Fitting a minibinder to a Massilia phasin domain

The binder covers a largely helical surface on a phasin domain-containing protein from Massilia. Leucines and isoleucines lie there alongside small glycines and alanines, with some polar and charged side chains, including arginines.

The target sequence is: MERDENKRQPSSNDGPAGQAGSSVDRLRPWRRISSQLVALIGESGFCALFGRALRTMAVRYEWLSVNAARKSIDGLLSELERDLAGAERAMADIANAELLNTFTRQLSTLIGEALTARLLAHATAPEQDGPEDVQEHK

The starting binder, three helices in 67 residues, is: SREQLEQVSEVMGVPATADGALAGLRELRRRVDAVERELGYAEATANARRQLDANEREMERVRAASQ

Folding the sequences together gives this model.
Amino acid sequence: MERDENKRQPSSNDGPAGQAGSSVDRLRPWRRISSQLVALIGESGFCALFGRALRTMAVRYEWLSVNAARKSIDGLLSELERDLAGAERAMADIANAELLNTFTRQLSTLIGEALTARLLAHATAPEQDGPEDVQEHK
Amino acid sequence: SREQLEQVSEVMGVPATADGALAGLRELRRRVDAVERELGYAEATANARRQLDANEREMERVRAASQ
Repeated sequence: MERDENKRQPSSNDGPAGQAGSSVDRLRPWRRISSQLVALIGESGFCALFGRALRTMAVRYEWLSVNAARKSIDGLLSELERDLAGAERAMADIANAELLNTFTRQLSTLIGEALTARLLAHATAPEQDGPEDVQEHK
Repeated sequence: SREQLEQVSEVMGVPATADGALAGLRELRRRVDAVERELGYAEATANARRQLDANEREMERVRAASQ
């Protein structure tokens, strides 16, 4: 069921949503904040906090089908990306922003607003010439 | 509070008890200290330590009330 890969990717950005030309990478803030948070709460801590944020939103966003109990950052973010790509674009942006806000609010109760704000500011910074070049994908 | 205890327990992977949550908060403090040395967020990590102190005091209060 996989060889159809020679056509369009059935995962993200496929024909349904479609407007790939100017798409914003909705997962970039998540990848950036997770890479910083692993040192503080570990991959399992990130996944637990992410799952708590998902459960908080589940009533309002029933179309999010991410497995909140998943113990892998890559797994969680791949599922989130799939769900957001399948949703109407404005709704995907609203849901993603609300999930990030919920997550960071919960993080603040653990480590305070100042450190949370530092981590979030880096994760959501606009593209920059130098830093993007420097290995943000490491 | 109970909600805070459960959050700490899930995030830090410790038992959902006041003693477990206290152990988790103390471990998180050690990691904040390590991050400060590595990343140099001195003011932000000082704020994080104050938050962790407040969280520990609340969990001590929870523990005392349940004993």

Every structure and every effect on binding described here comes from computation, not from measurement.

Q: Binder L28, in helix 2, rests on target L40 and I111, and binder A48, in helix 3, on target I111 and L115. Would swapping the starting design for L28M+A48M improve our hit?

A: No, a large setback is predicted. The design has no reliable bound pose, so contacts cannot tell us which methionine is responsible. The start remains the running best.

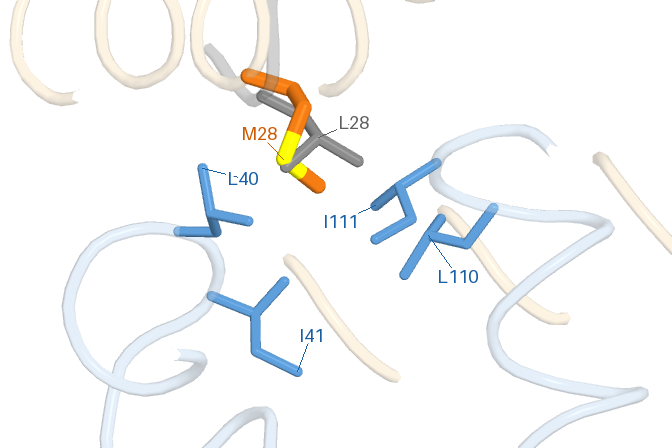
Binder L28M is shown near target L40, I41, L110 and I111, with the old side chain gray, the new one orange and the target residues blue. Throughout, dashed lines are the polar contacts of just the one model drawn; some don't hold up in repeat predictions, and the text doesn't count them.

Q: In helix 3, binder T45 shares target L115 with binder A48. What happens to binding with T45V+A48V?

A: It probably deteriorates sharply. Again the binder cannot be placed with confidence. Branched valine may crowd position 48, though this pair cannot separate that from the loss of threonine.

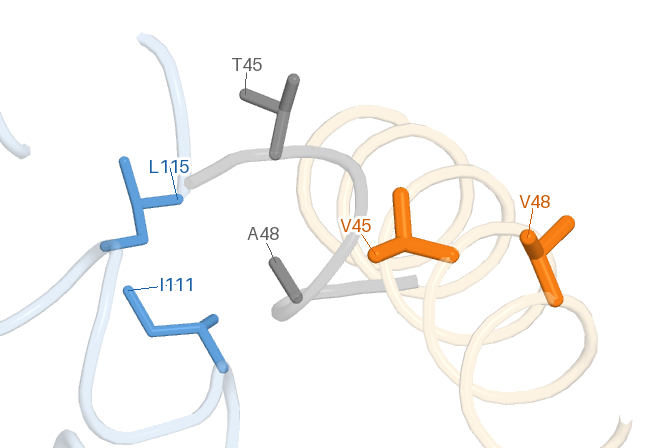
T45V+A48V, laid onto the earlier design's pose, is shown with target I111 and L115.

Q: Binder Q7, in helix 1, lies against target R52 and L110 and hydrogen-bonds to T109 and the Q106 backbone. How should Q7L rank against the running best?

A: Above it, by prediction, so Q7L is carried forward. Leucine keeps the packing and gives up the hydrogen bonds, while binder Q4 picks up one to the target T109 backbone. Covering nonpolar surface probably pays better here than making bonds that water could equally supply.

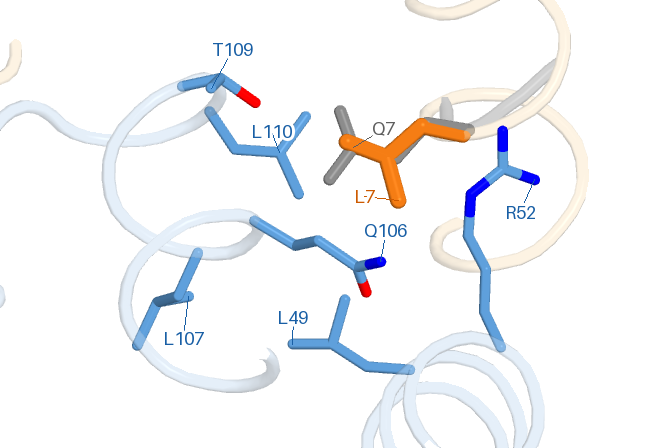
Q7L is shown among target R52, Q106, T109 and L110.

Q: Binder E10, in helix 1, forms salt bridges with target R52 and R55, while binder Q51, in helix 3, covers target I111 and G112. Is E10D+Q51V likely to make the binder stickier?

A: Yes, it is predicted to be stickier, and both mutations join the running best. The shorter aspartate loses R55 but pairs with and leans on R52. Valine covers the same spot as glutamine did, plausibly a better match for nonpolar I111. Neither mutation can be credited alone.

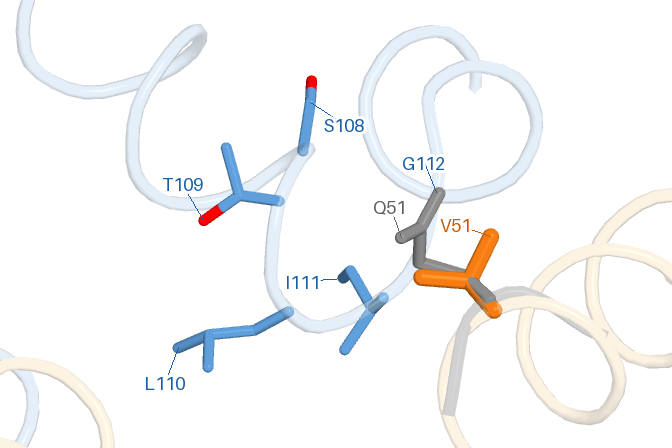
Q51V is shown beside target T109, L110, I111 and G112.

Q: Binder E3, early in helix 1, only grazes target R52. How does E3D affect the thermodynamic favourability of binding?

A: It is essentially unaffected in the model, and E3 stays. A backbone hydrogen bond to R52 appears, but exchanging acids at the rim seems to matter little.

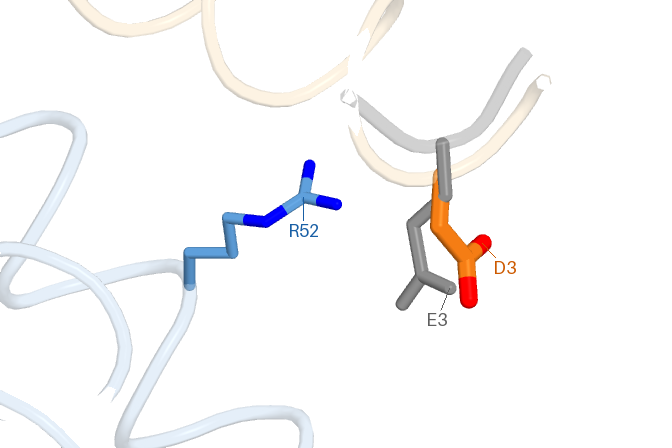
E3D is shown with target R52.

Q: Binder V32, in helix 2, scarcely reaches target L40 and L115. Would swapping the running best for V32Y improve our hit?

A: No, the computed setback is large. Tyrosine meets target L40 and I111 and hydrogen-bonds to the L110 backbone, but binder L28 loses target I111 and binder T45 loses target L115. The ring may be wedging apart surfaces that already fit.

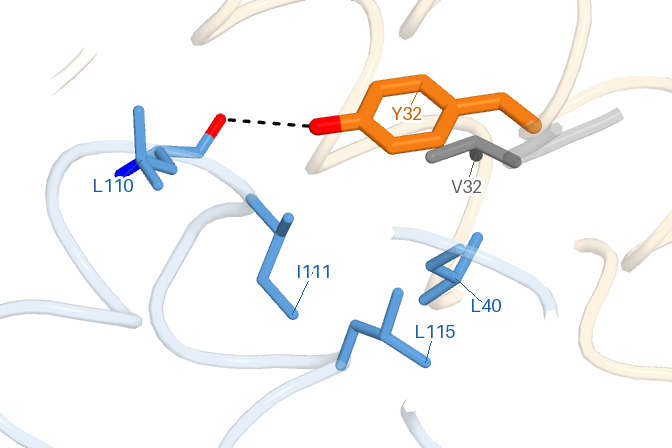
V32Y is shown among target L40, L110, I111 and L115.

Q: Binder M12, in helix 1, brushes target L40 and I41, and binder L52, in helix 3, brushes target L110. What happens to binding with M12Q+L52Y?

A: It is expected to deteriorate greatly. Glutamine hardly meets I41, while tyrosine settles on target I111. Binder R31 loses its hydrogen bond to the target L40 backbone, and binder T45 and A48 leave target L115. Either added polarity or added bulk could be disturbing the fit.

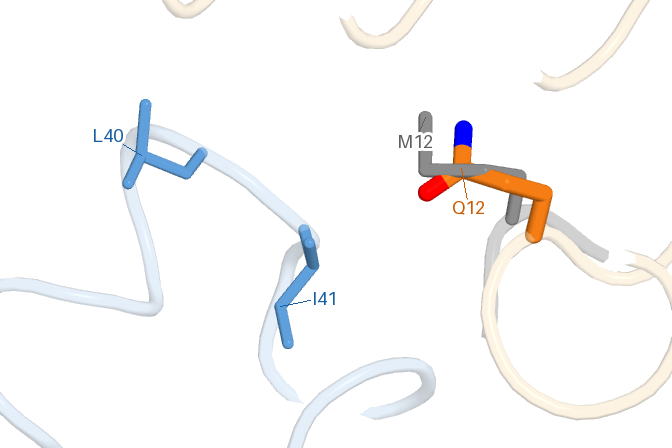
M12Q is shown near target L40 and I41.

Q: Binder Q4, in helix 1, hydrogen-bonds to the target T109 backbone, and binder Y41, in a loop, leans on target R118. Where should Q4I+Y41F rank?

A: Level with the running best in predicted binding, so neither is kept. Isoleucine only skims T109, while phenylalanine retains R118 and adds target H122. The effects may cancel, or both may be small.

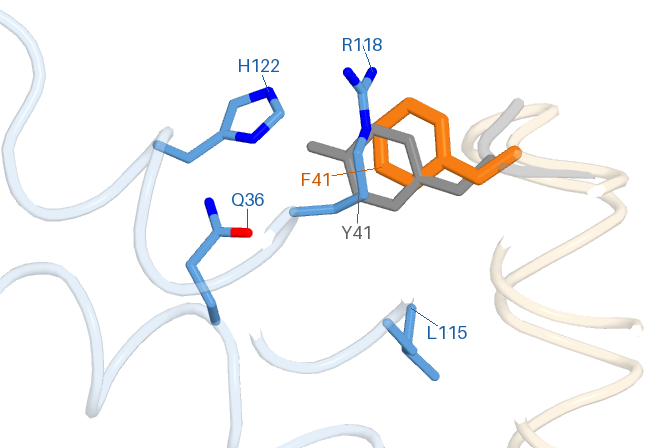
Y41F is shown with target L115, R118 and H122.

Q: Binder N55, in helix 3, also hydrogen-bonds to the target T109 backbone. Is N55S likely to make the binder stickier?

A: No, modelled binding is about unchanged, and the running best stands. Serine makes no lasting contact with the target, which suggests that asparagine's hydrogen bond is worth little.

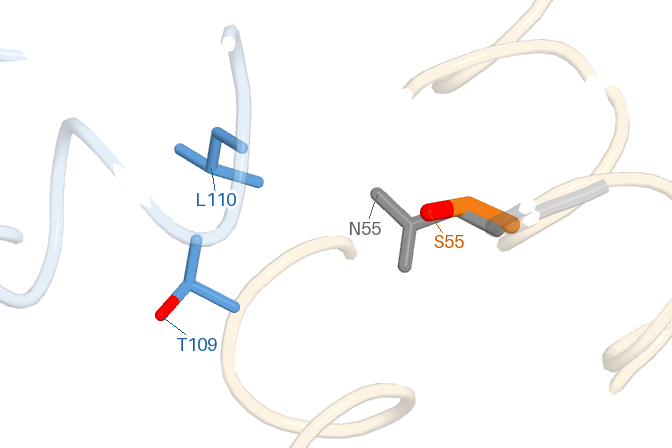
N55S is shown near target T109 and L110.

Q: Binder A44, in helix 3, sits on target A114 and L115. What does A44L do to the favourability of binding?

A: The prediction hardly moves, so alanine stays. Leucine touches target A114 and R118, and binder N47 gains a hydrogen bond to the A114 backbone, but binder positions 44, 45 and 48 all lose L115. Gains and losses may balance.

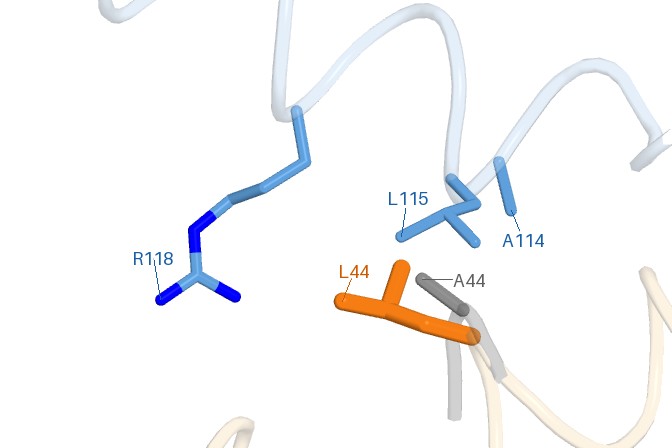
A44L is shown with target A114, L115 and R118.

Q: Would A44V, at that same site over target A114 and L115, improve our hit?

A: No, it is predicted to be a lateral change and is not adopted. Valine keeps both partners, binder N47 bonds to the backbone of target E113 and A114, and binder T45 loses L115. Position 44 seems to accept extra bulk without rewarding it.

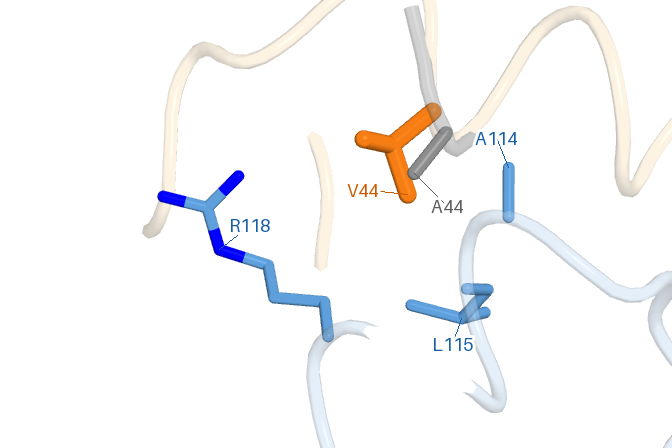
A44V is shown with target A114, L115 and R118.

Q: Binder L7 lies against target R52 and L110, while binder L52 only just reaches L110. What happens to binding with L7G+L52F?

A: Predicted binding falls steeply. Glycine retains only a faint touch on R52, and phenylalanine moves onto target I111 as binder T45 and A48 leave target L115, echoing the tyrosine design. Glycine removes packing and may loosen helix 1, but the ring could share the blame.

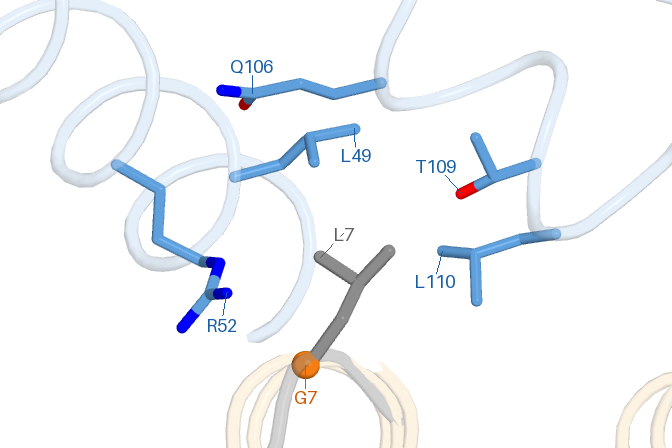
L7G is shown among target L49, R52, T109 and L110.

Q: With binder L7 on target R52 and L110, and binder V51 on target I111 and G112, how should L7Q+V51Q rank against the running best?

A: Below it, as computed. The restored glutamines keep those partners, with Q7 again bonding to target Q106 and T109 and Q51 also touching T109. Binder N47 and N55 gain hydrogen bonds too. As with Q7L, the likely lesson is that this patch values nonpolar cover above added polar bonds.

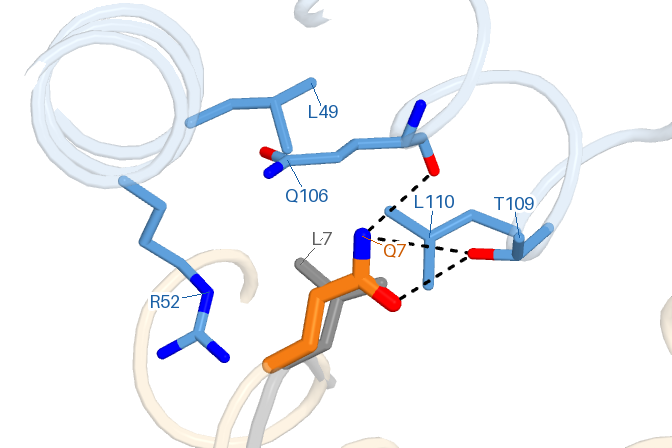
L7Q is shown among target R52, Q106, T109 and L110.

Q: Binder A48 nestles against target I111 and L115. Is A48L alone likely to make the binder stickier?

A: No, it is predicted to be far less sticky. Leucine reaches the same partners, but other contacts rearrange: binder L28 shifts from target I111 to L110, binder R31 stops packing against target L40, and binder T45 loses L115. There seems to be room only for a small side chain, which also fits the earlier methionine and valine designs.

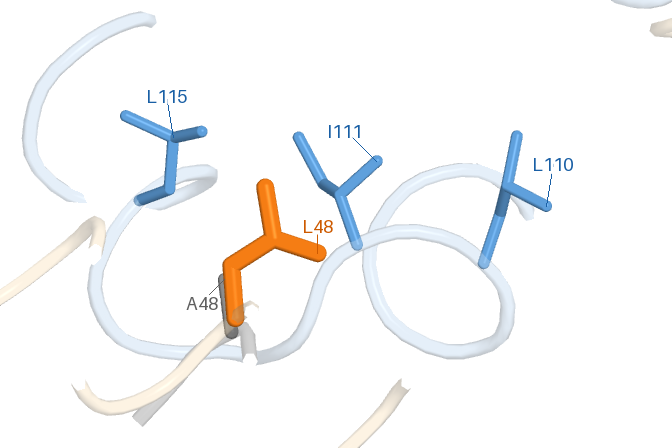
A48L is shown beside target L110, I111 and L115.

Q: Binder V11, in helix 1, is surrounded by target I41, G45, L49 and L110. How does V11K affect the favourability of binding?

A: It drops a long way in the prediction, and no dependable pose emerges. Lysine would probably have to bury a long, charged side chain in a greasy pocket with no acid to pair with.

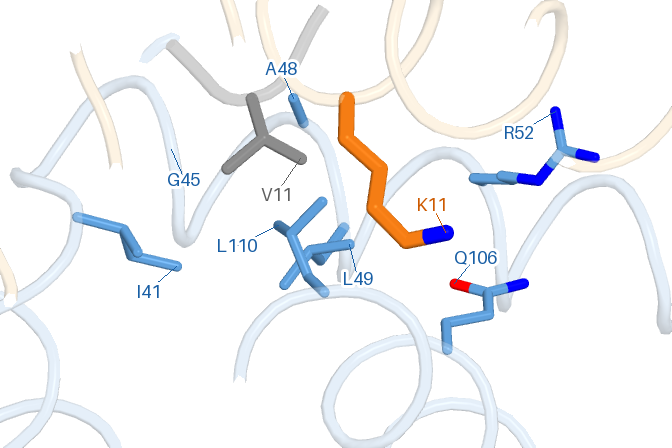
V11K is shown among target I41, G45, L49 and L110.

Q: Binder N55 still has its hydrogen bond to the target T109 backbone. Would swapping the running best for N55L improve our hit?

A: Yes, an improvement is predicted, and N55L is kept. Leucine trades that bond for packing against target L110, and binder L7 now also touches T109. Since serine drops the bond and brings the same L7 contact without benefit, the gain probably comes from leucine's own hydrophobic contact.

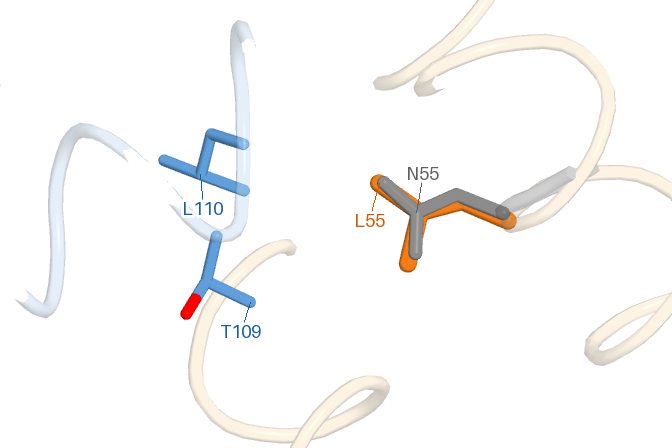
N55L is shown near target T109 and L110.

The best design overall is Q7L+E10D+Q51V+N55L, with a confidently modelled interface and far better predicted binding than the start. Its sequence is: SREQLELVSDVMGVPATADGALAGLRELRRRVDAVERELGYAEATANARRVLDALEREMERVRAASQ

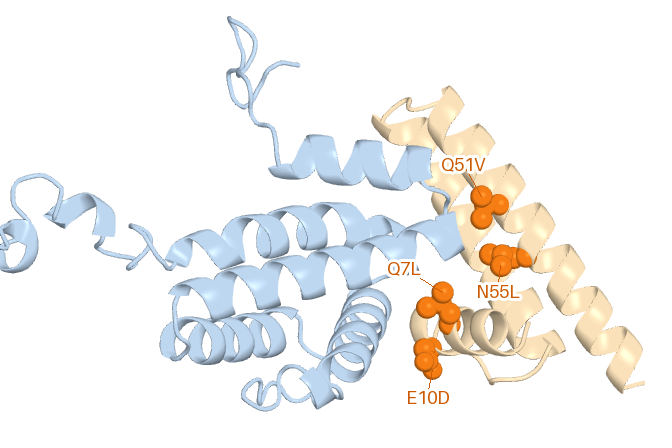
The whole final complex is shown with the target pale blue, the binder pale orange and the side chains that differ from the start as orange spheres.

The predictions favour a binder that covers target L110 and I111 with well-fitted aliphatic side chains. Leucines at binder positions 7 and 55 each help on their own. Valine at 51 is favoured together with aspartate at 10, which keeps a salt bridge to target R52. Binder position 11 appears to need a nonpolar residue such as valine, and position 48 one as small as alanine. Binder L28 and R31 cover target L40, and an aromatic ring at binder position 41 meets target R118, though their separate contributions are not established.

The predictions tolerate the changes tried at binder positions 3 and 44. They disfavour lysine at 11, bulk at 48, tyrosine at 32 and, less certainly because they come in paired mutations, glycine at 7, glutamine at 12 and aromatic rings at 52. On this surface they reward snug nonpolar packing more than additional hydrogen bonds.